Researcher: The surface this minibinder covers is a patch of loops and strands with a helix at one edge. It belongs to a glutamine amidotransferase domain-containing protein from Glomeromycetes.

Target sequence: MRSQKIFRTALLIADTPHPNIVEKYGDYYTQFTKFLQKGVVSSKKQIALDIKPYDVTKKEYPSEQELLDTEGIVITGSAASAHEDIPWINSLVEFVSSVIEKRPEVRMVGICFGHQIIARARGGQVIKNPLGWEVAVTEVSLTDIGKEILKTNRKSVRLQEMHKDIVSSIPPEFSNIGFTEICPIQGMIKDDHVLTFQAHPEFDSGVVKEIVNLRRDKRIFSSELAQKYLTAADYDVDDAWVGQKCVEFLTG

Starting binder sequence: MTPIERAIDRRLKAAMAGLVELAKAIDDLGNDPDNPDVQELIALFMKVYAEVVRLMAELEAEKKKRRQ

Predicted starting complex, target first:
Amino acid sequence: MRSQKIFRTALLIADTPHPNIVEKYGDYYTQFTKFLQKGVVSSKKQIALDIKPYDVTKKEYPSEQELLDTEGIVITGSAASAHEDIPWINSLVEFVSSVIEKRPEVRMVGICFGHQIIARARGGQVIKNPLGWEVAVTEVSLTDIGKEILKTNRKSVRLQEMHKDIVSSIPPEFSNIGFTEICPIQGMIKDDHVLTFQAHPEFDSGVVKEIVNLRRDKRIFSSELAQKYLTAADYDVDDAWVGQKCVEFLTG
Amino acid sequence: MTPIERAIDRRLKAAMAGLVELAKAIDDLGNDPDNPDVQELIALFMKVYAEVVRLMAELEAEKKKRRQ
Repeated sequence: MRSQKIFRTALLIADTPHPNIVEKYGDYYTQFTKFLQKGVVSSKKQIALDIKPYDVTKKEYPSEQELLDTEGIVITGSAASAHEDIPWINSLVEFVSSVIEKRPEVRMVGICFGHQIIARARGGQVIKNPLGWEVAVTEVSLTDIGKEILKTNRKSVRLQEMHKDIVSSIPPEFSNIGFTEICPIQGMIKDDHVLTFQAHPEFDSGVVKEIVNLRRDKRIFSSELAQKYLTAADYDVDDAWVGQKCVEFLTG
Repeated sequence: MTPIERAIDRRLKAAMAGLVELAKAIDDLGNDPDNPDVQELIALFMKVYAEVVRLMAELEAEKKKRRQ
């Protein structure tokens, strides 16, 4: 029998996907667990992830004692707007700010909404992007700092996108790791402590397509835009590599 | 920060604040794509966005000099 080090991760779940997506691809616990487990395999680390979910929309968080045993935090996406003055969002902002300030040993990864919450928690700003939606596979340019932190010579990474809000100002002590033609801050880094991505490296292309179809049906996307997005959702992605980098960041 | 880094950082913060103000102005006009004022504000937003990207790169380059 082989012994593996257990790495304890709190997954802060900020939404539930549409029922059509849950049926075929699972909820965010399932999708993020799959994403992180692939990252463990790719990293070739001898660890077992113990992923404990907390529904922050119901103000569920690790207790003080649980947080002492927590080694990493991952914050999911959400259809909610990170800049809104809503009680559960404000509680999440407060929790994130407290952990970043008081628990530098707990490493944090924020995805999409989680990226925006971290920015807001530390003095950044989130706004609606007047340039519109960024959807499906998009080439994200890496900054020099992004290349250094991710230990890569890659100029860019290809990731699924699904957002209309952007971080418009980076918090103090953070550095930008990437950008696109319409989004100036595609991720952030603070020391070896906090890493974020605006993109969705956890999304299967099928998840993106379901969201595109739902938003076309609701007339949020025109049929022409929806077709463009459906096509782009099938482009190649670097999500496995990003998953590896997230696990390496979390586990040190 | 060095004095040069502070100057670039100040310009970057001002440009970012400009993006927020332009986004607010566009939102106040209902985000109507057929409104000529909205069209002009979006064009200004794109120009300020390009300035933000350039200033981020300049600040990054200045910080990198100190690490060498």

How do the two meet?

Modeller: The structures, and every verdict on whether binding rises, falls or holds, are computed rather than measured. The binder has 68 residues, so any higher number belongs to the target. Its first helix lies against the target's Ile127, Lys128, Pro130 and Ser168. Its second runs from Pro130 and Leu131, across the loop spanning Thr180 to Pro184, to the helix carrying Asp144.

Researcher: Is there any binding benefit from alanine 23 to lysine together with valine 53 to lysine?

Modeller: None. The pair is a predicted liability. The binder's Ala23 rests on the target's Pro130, and Val53 grazes Phe179. With both lysines, the binder cannot be placed reliably. Long, charged side chains probably suit these nonpolar spots poorly, though neither substitution can be blamed alone. The starting design remains the running best.

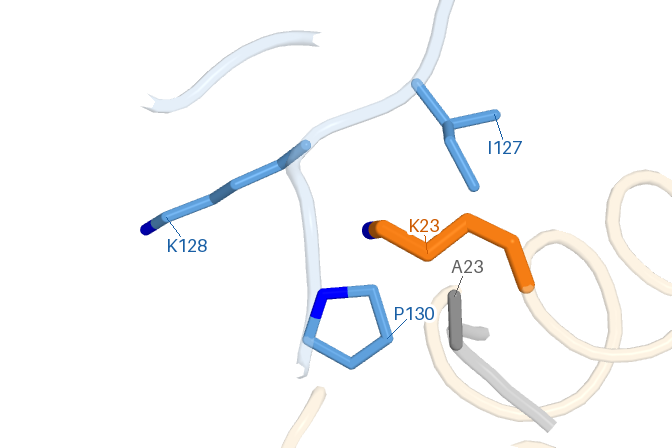
Alanine 23 to lysine, with the old side chain gray, the new one orange, and the target's Ile127, Lys128 and Pro130 blue. Throughout, dashed lines are the polar contacts of just the one model drawn; the text goes by what most predictions agree on, which may be fewer bonds.

Researcher: Where does the variant with isoleucine 42 to lysine and lysine 64 to arginine land relative to the running best?

Modeller: Far above it in the predictions, so both are carried forward. Lys64 only brushes the target's Asp144, whereas Arg64 forms a salt bridge with Glu148 on the same acidic helix. Lys42, like the isoleucine, skims Pro130, and also just reaches Leu131. Elsewhere, the binder's Asn31 gains a hydrogen bond to the target backbone, while Tyr49 and Glu60 each lose one. The salt bridge is a plausible cause, but this variant cannot divide the credit.

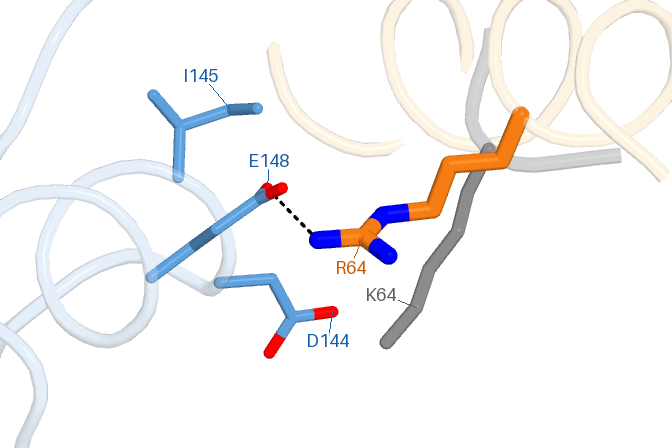
Lysine 64 to arginine, beside the target's Asp144, Ile145 and Glu148.

Researcher: What would you expect tyrosine 49 to tryptophan to do to binding strength, if anything?

Modeller: Probably weaken it, so it is not kept. Tyr49, midway along the second helix, lies against the target loop from Glu181 to Pro184 and hydrogen-bonds to the backbone of Thr180. Tryptophan bonds to the backbone of Glu181 instead and loses touch with Ile182 and Cys183. The larger ring seems to fit this loop less well.

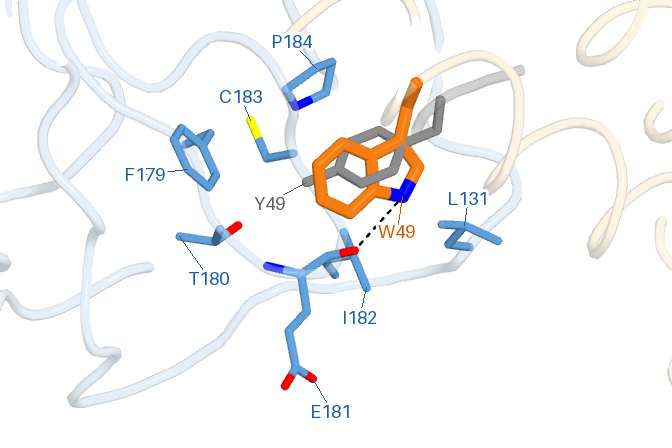
Tyrosine 49 to tryptophan, with the target's Leu131 and Phe179 through Pro184.

Researcher: Could methionine 46 to arginine give the binder a tighter hold on the target?

Modeller: Yes, a tighter hold is predicted, and Arg46 joins the running best. Both side chains lean on the target's Leu131, and the binder's Tyr49 regains a hydrogen bond to the backbone of Cys183. Arginine may preserve the packing with its long stem while bringing positive charge near the target's Glu181, although no salt bridge appears.

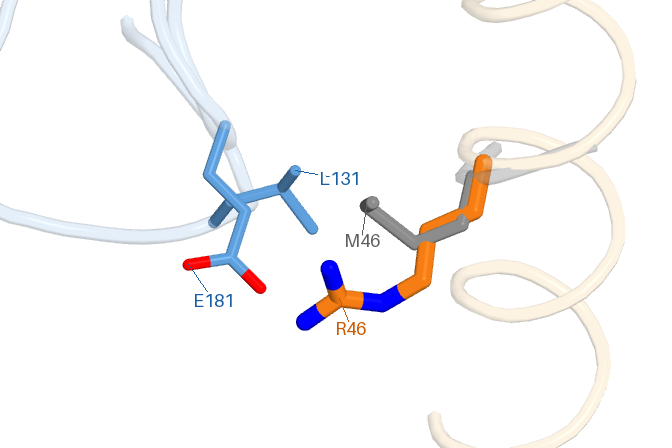
Methionine 46 to arginine, near the target's Leu131 and Glu181.

Researcher: Does binding benefit from glutamate 60 to aspartate?

Modeller: No benefit and no harm are predicted, so Glu60 stays. Either acid sits against the target's Ile145 and hydrogen-bonds to Ser175, suggesting that the shorter side chain reaches far enough.

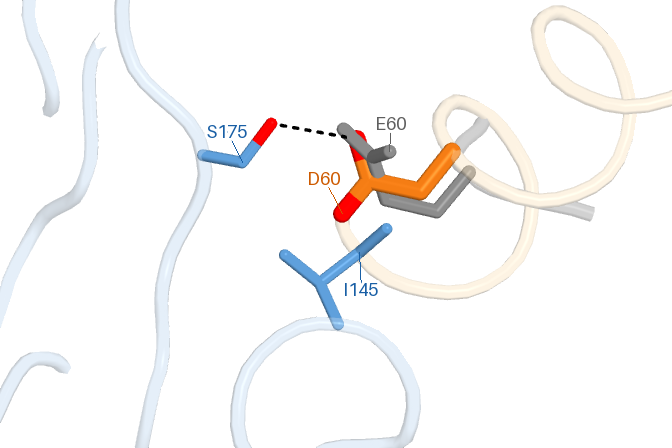
Glutamate 60 to aspartate, with the target's Ile145 and Ser175.

Researcher: Where does arginine 64 to asparagine, combined with arginine 67 to lysine, land?

Modeller: Below the running best in predicted binding, and neither is kept. In the running best, Arg64 makes salt bridges with the target's Asp144 and Glu148, while Arg67 grazes Ile145. Neither replacement holds a steady contact. Asparagine is short and neutral, so the lost bridges are the likelier cause, though both positions change at once.

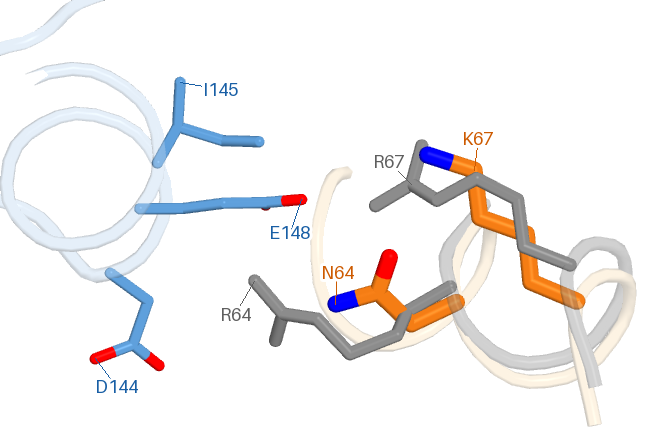
Arginine 64 to asparagine and arginine 67 to lysine, with the target's Asp144, Ile145 and Glu148.

Researcher: What would you expect from aspartate 27 to glutamine plus valine 53 to phenylalanine?

Modeller: Probably much weaker binding, so both are dropped. The binder's Asp27 pairs with the target's Lys128, and Val53 nestles against Phe179 and Pro184. The variant has no dependable bound arrangement. Glutamine removes a charge and phenylalanine may crowd the loop, but their effects cannot be separated.

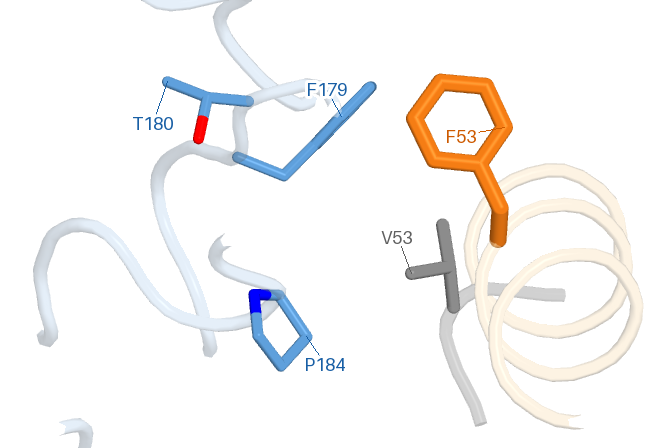
Valine 53 to phenylalanine, beside the target's Phe179, Thr180 and Pro184.

Researcher: Could glutamate 60 to glutamine tighten the hold?

Modeller: No, the modelled hold is looser, and Glu60 stays. Glutamine still touches the target's Ile145, but its hydrogen bond goes to the backbone of Asn176 instead of to Ser175. A new salt bridge from the binder's Arg67 to Glu148 does not make up the difference. Since aspartate is tolerated, this position appears to prefer an acid that bonds to Ser175.

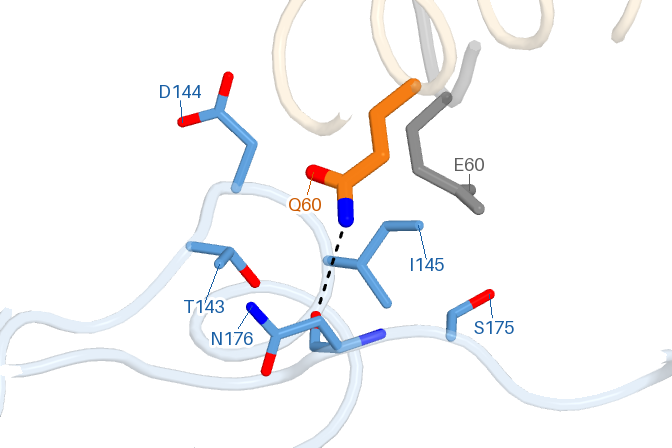
Glutamate 60 to glutamine, with the target's Asp144, Ile145, Ser175 and Asn176.

Researcher: Is anything gained from phenylalanine 45 to valine?

Modeller: Nothing. It is a large predicted liability, and Phe45 stays. The binder's ring covers the target's Pro130 and Leu131, and with valine the binder's placement becomes uncertain. Because this substitution comes alone, it suggests that the ring is an anchor, offering a broad nonpolar face that valine is too small to supply.

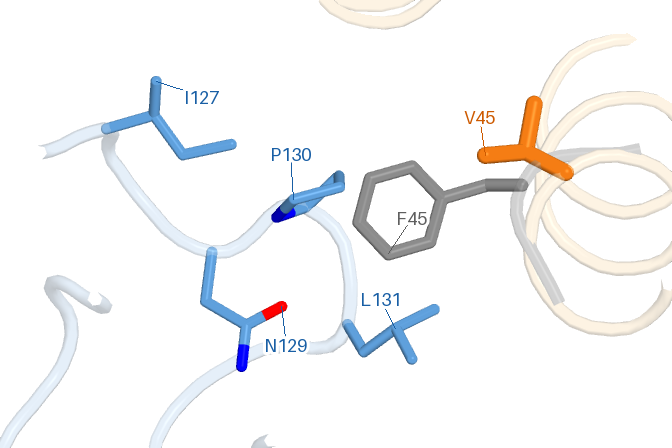
Phenylalanine 45 to valine, laid onto the earlier design's pose, with the target's Ile127, Asn129, Pro130 and Leu131.

Researcher: Where does the arginine 67 to leucine variant land against the running best?

Modeller: On par, by prediction, and it is not adopted. Arg67, near the binder's end, only brushes the target's Ile145, and leucine makes no lasting contact. That indifference supports the idea that Arg64 matters more in the earlier paired variant.

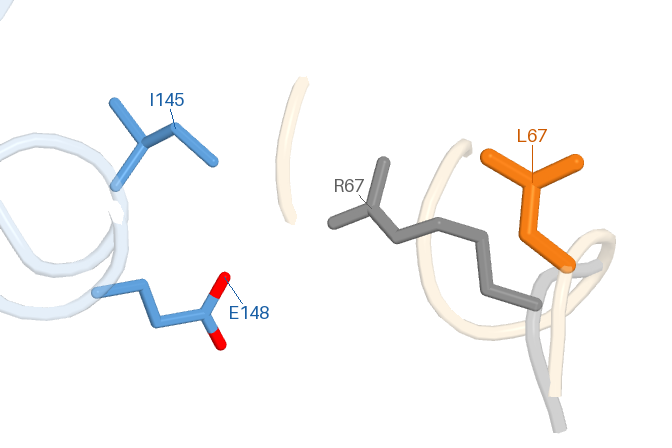
Arginine 67 to leucine, with the target's Ile145 and Glu148.

Researcher: What should methionine 16 to glutamine and methionine 56 to glutamine together do to binding?

Modeller: Probably weaken it, so both methionines stay. Met16 touches the target's Ser169 and Ile170, while Gln16 keeps only Ser169. Met56 lies against Asn176 and Ile185, while Gln56 adds a hydrogen bond to Asn176 but loses Ile185. The binder's Val53 also comes off Pro184. The polar bond apparently fails to repay the lost nonpolar packing, although neither substitution is isolated here.

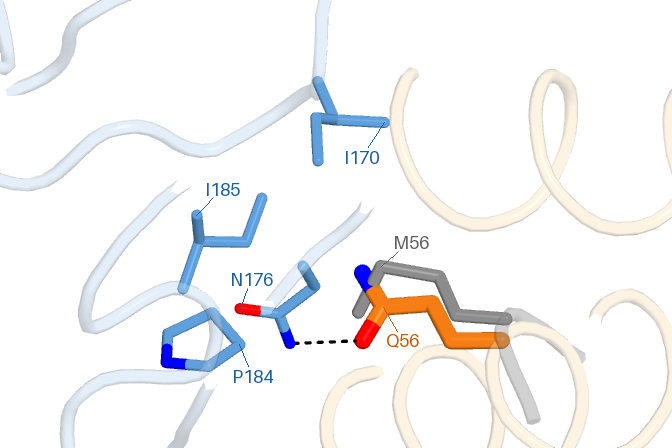
Methionine 56 to glutamine, among the target's Ile170, Asn176, Pro184 and Ile185.

Researcher: Could tyrosine 49 to isoleucine give a tighter hold?

Modeller: Yes, a far tighter predicted hold, and Ile49 is carried forward. Tyrosine spreads along the target's Glu181 to Pro184 and hydrogen-bonds to the backbones of Thr180 and Cys183. Isoleucine simply sits against Ile182 and Pro184. Elsewhere, the binder's Leu19 gains Ser168 and Met56 takes over Ile170 from Met16, while Val20 leaves Ile127 and Asp27 loses its salt bridge to Lys128. Taken with the tryptophan result, this suggests that a compact aliphatic side chain seats better here, though the contacts alone do not explain so large a gain.

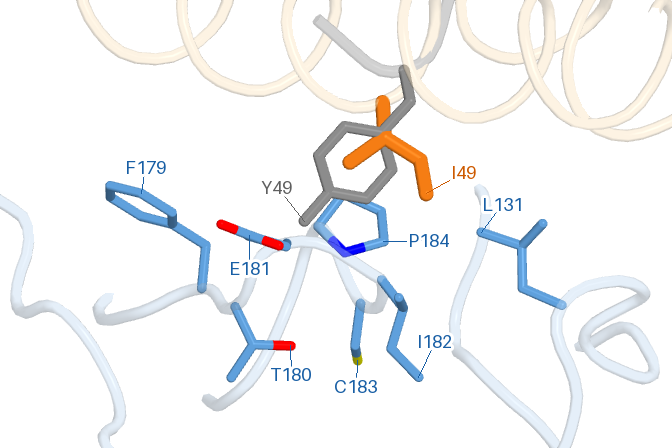
Tyrosine 49 to isoleucine, with the target's Leu131 and Phe179 through Pro184.

Researcher: Any binding benefit from methionine 16 to glutamate with valine 53 to isoleucine?

Modeller: No computed benefit and no harm, so the running best stands. Glu16 keeps methionine's contact with the target's Ser169 and adds a hydrogen bond to the backbone of Ile170. Ile53 meets Phe179 and Pro184 just as valine does, consistent with their similar branched, nonpolar shapes.

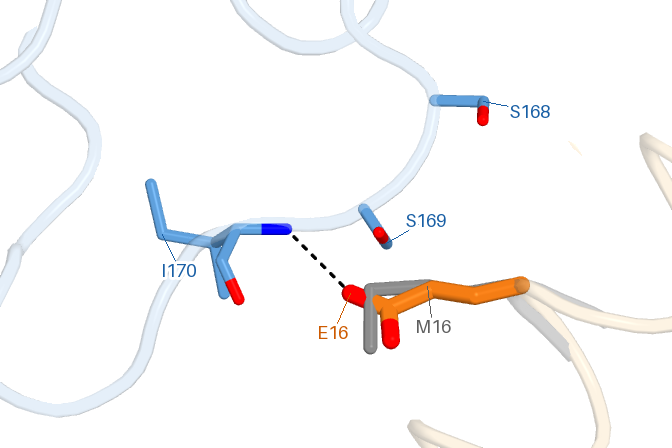
Methionine 16 to glutamate, beside the target's Ser168, Ser169 and Ile170.

Researcher: Where does arginine 46 to aspartate land?

Modeller: Below the running best in the predictions, so Arg46 stays. Arginine rests on the target's Leu131, whereas aspartate only skims Leu131 and Glu181. The binder's Met56 also loses Ile170. A short acid probably packs less well and may be repelled by Glu181, which would also fit arginine's advantage over neutral methionine.

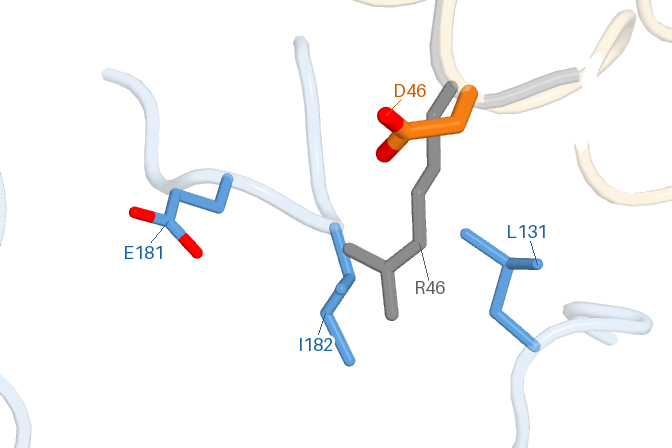
Arginine 46 to aspartate, near the target's Leu131, Glu181 and Ile182.

Researcher: What would methionine 56 to leucine do to binding strength?

Modeller: Probably nothing, and Met56 stays. Methionine reaches the target's Ile170, Asn176 and Ile185. Leucine keeps only Asn176, but the binder's Val52 gains a contact with Pro184, which may compensate. Losing Ile185 is therefore unlikely to explain the double glutamine result by itself.

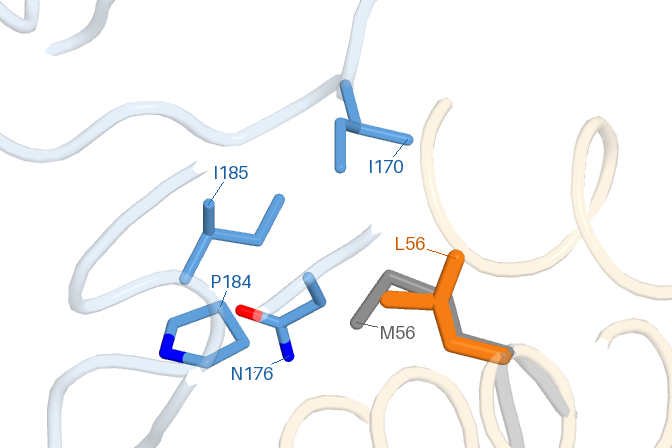
Methionine 56 to leucine, among the target's Ile170, Asn176, Pro184 and Ile185.

Researcher: Could methionine 16 to serine tighten the hold?

Modeller: No, the predicted hold stays similar, and Met16 is retained. Both residues touch the target's Ser169, and serine adds a hydrogen bond to the backbone of Ser168. As with glutamate, the extra bond may merely replace one made with water.

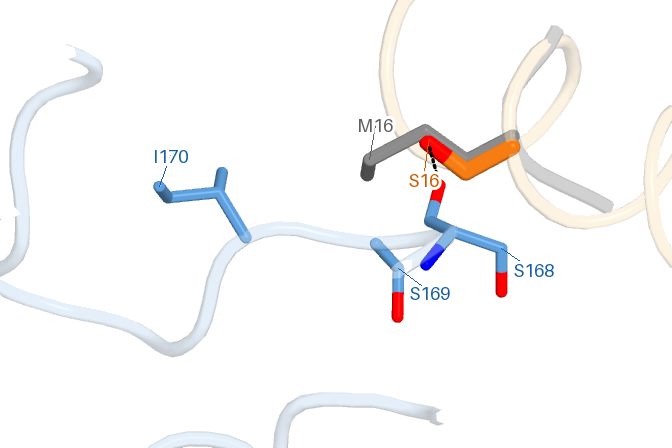
Methionine 16 to serine, beside the target's Ser168, Ser169 and Ile170.

Researcher: Which design is best overall?

Modeller: The one combining isoleucine 42 to lysine, methionine 46 to arginine, tyrosine 49 to isoleucine and lysine 64 to arginine. It is predicted to bind far better than the start, with a confidently modelled interface.

Its sequence: MTPIERAIDRRLKAAMAGLVELAKAIDDLGNDPDNPDVQELKALFRKVIAEVVRLMAELEAEKRKRRQ

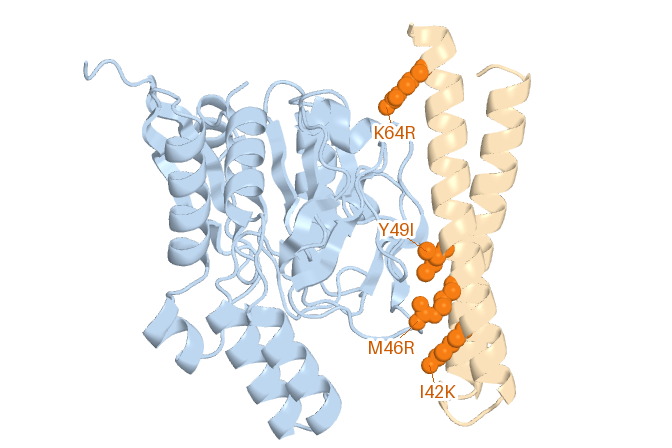
The whole final complex, with the target pale blue, the binder pale orange and the side chains that differ from the start as orange spheres.

Researcher: What does this target want from a binder?

Modeller: The predictions favor an interface carried mainly by the binder's second helix. They favor a broad ring at position 45 over the target's Pro130 and Leu131, a long positive side chain at 46, and compact aliphatic residues at 49 and 53 against Phe179, Ile182 and Pro184. Further along, they favor methionine or leucine at 56, an acid at 60 for Ser175, and arginine at 64 facing Glu148, whose gain comes paired with Lys42. Binder positions 16 and 67 look tolerant.

They argue against valine at 45, aspartate at 46, bulky aromatics at 49 and glutamine at 60. From paired variants only, they also disfavor lysines at 23 and 53, glutamine at 27 with phenylalanine at 53, glutamines at 16 and 56, and asparagine at 64 with lysine at 67. Overall, the predictions favor well-fitted nonpolar packing and suitably placed charges over additional hydrogen bonds.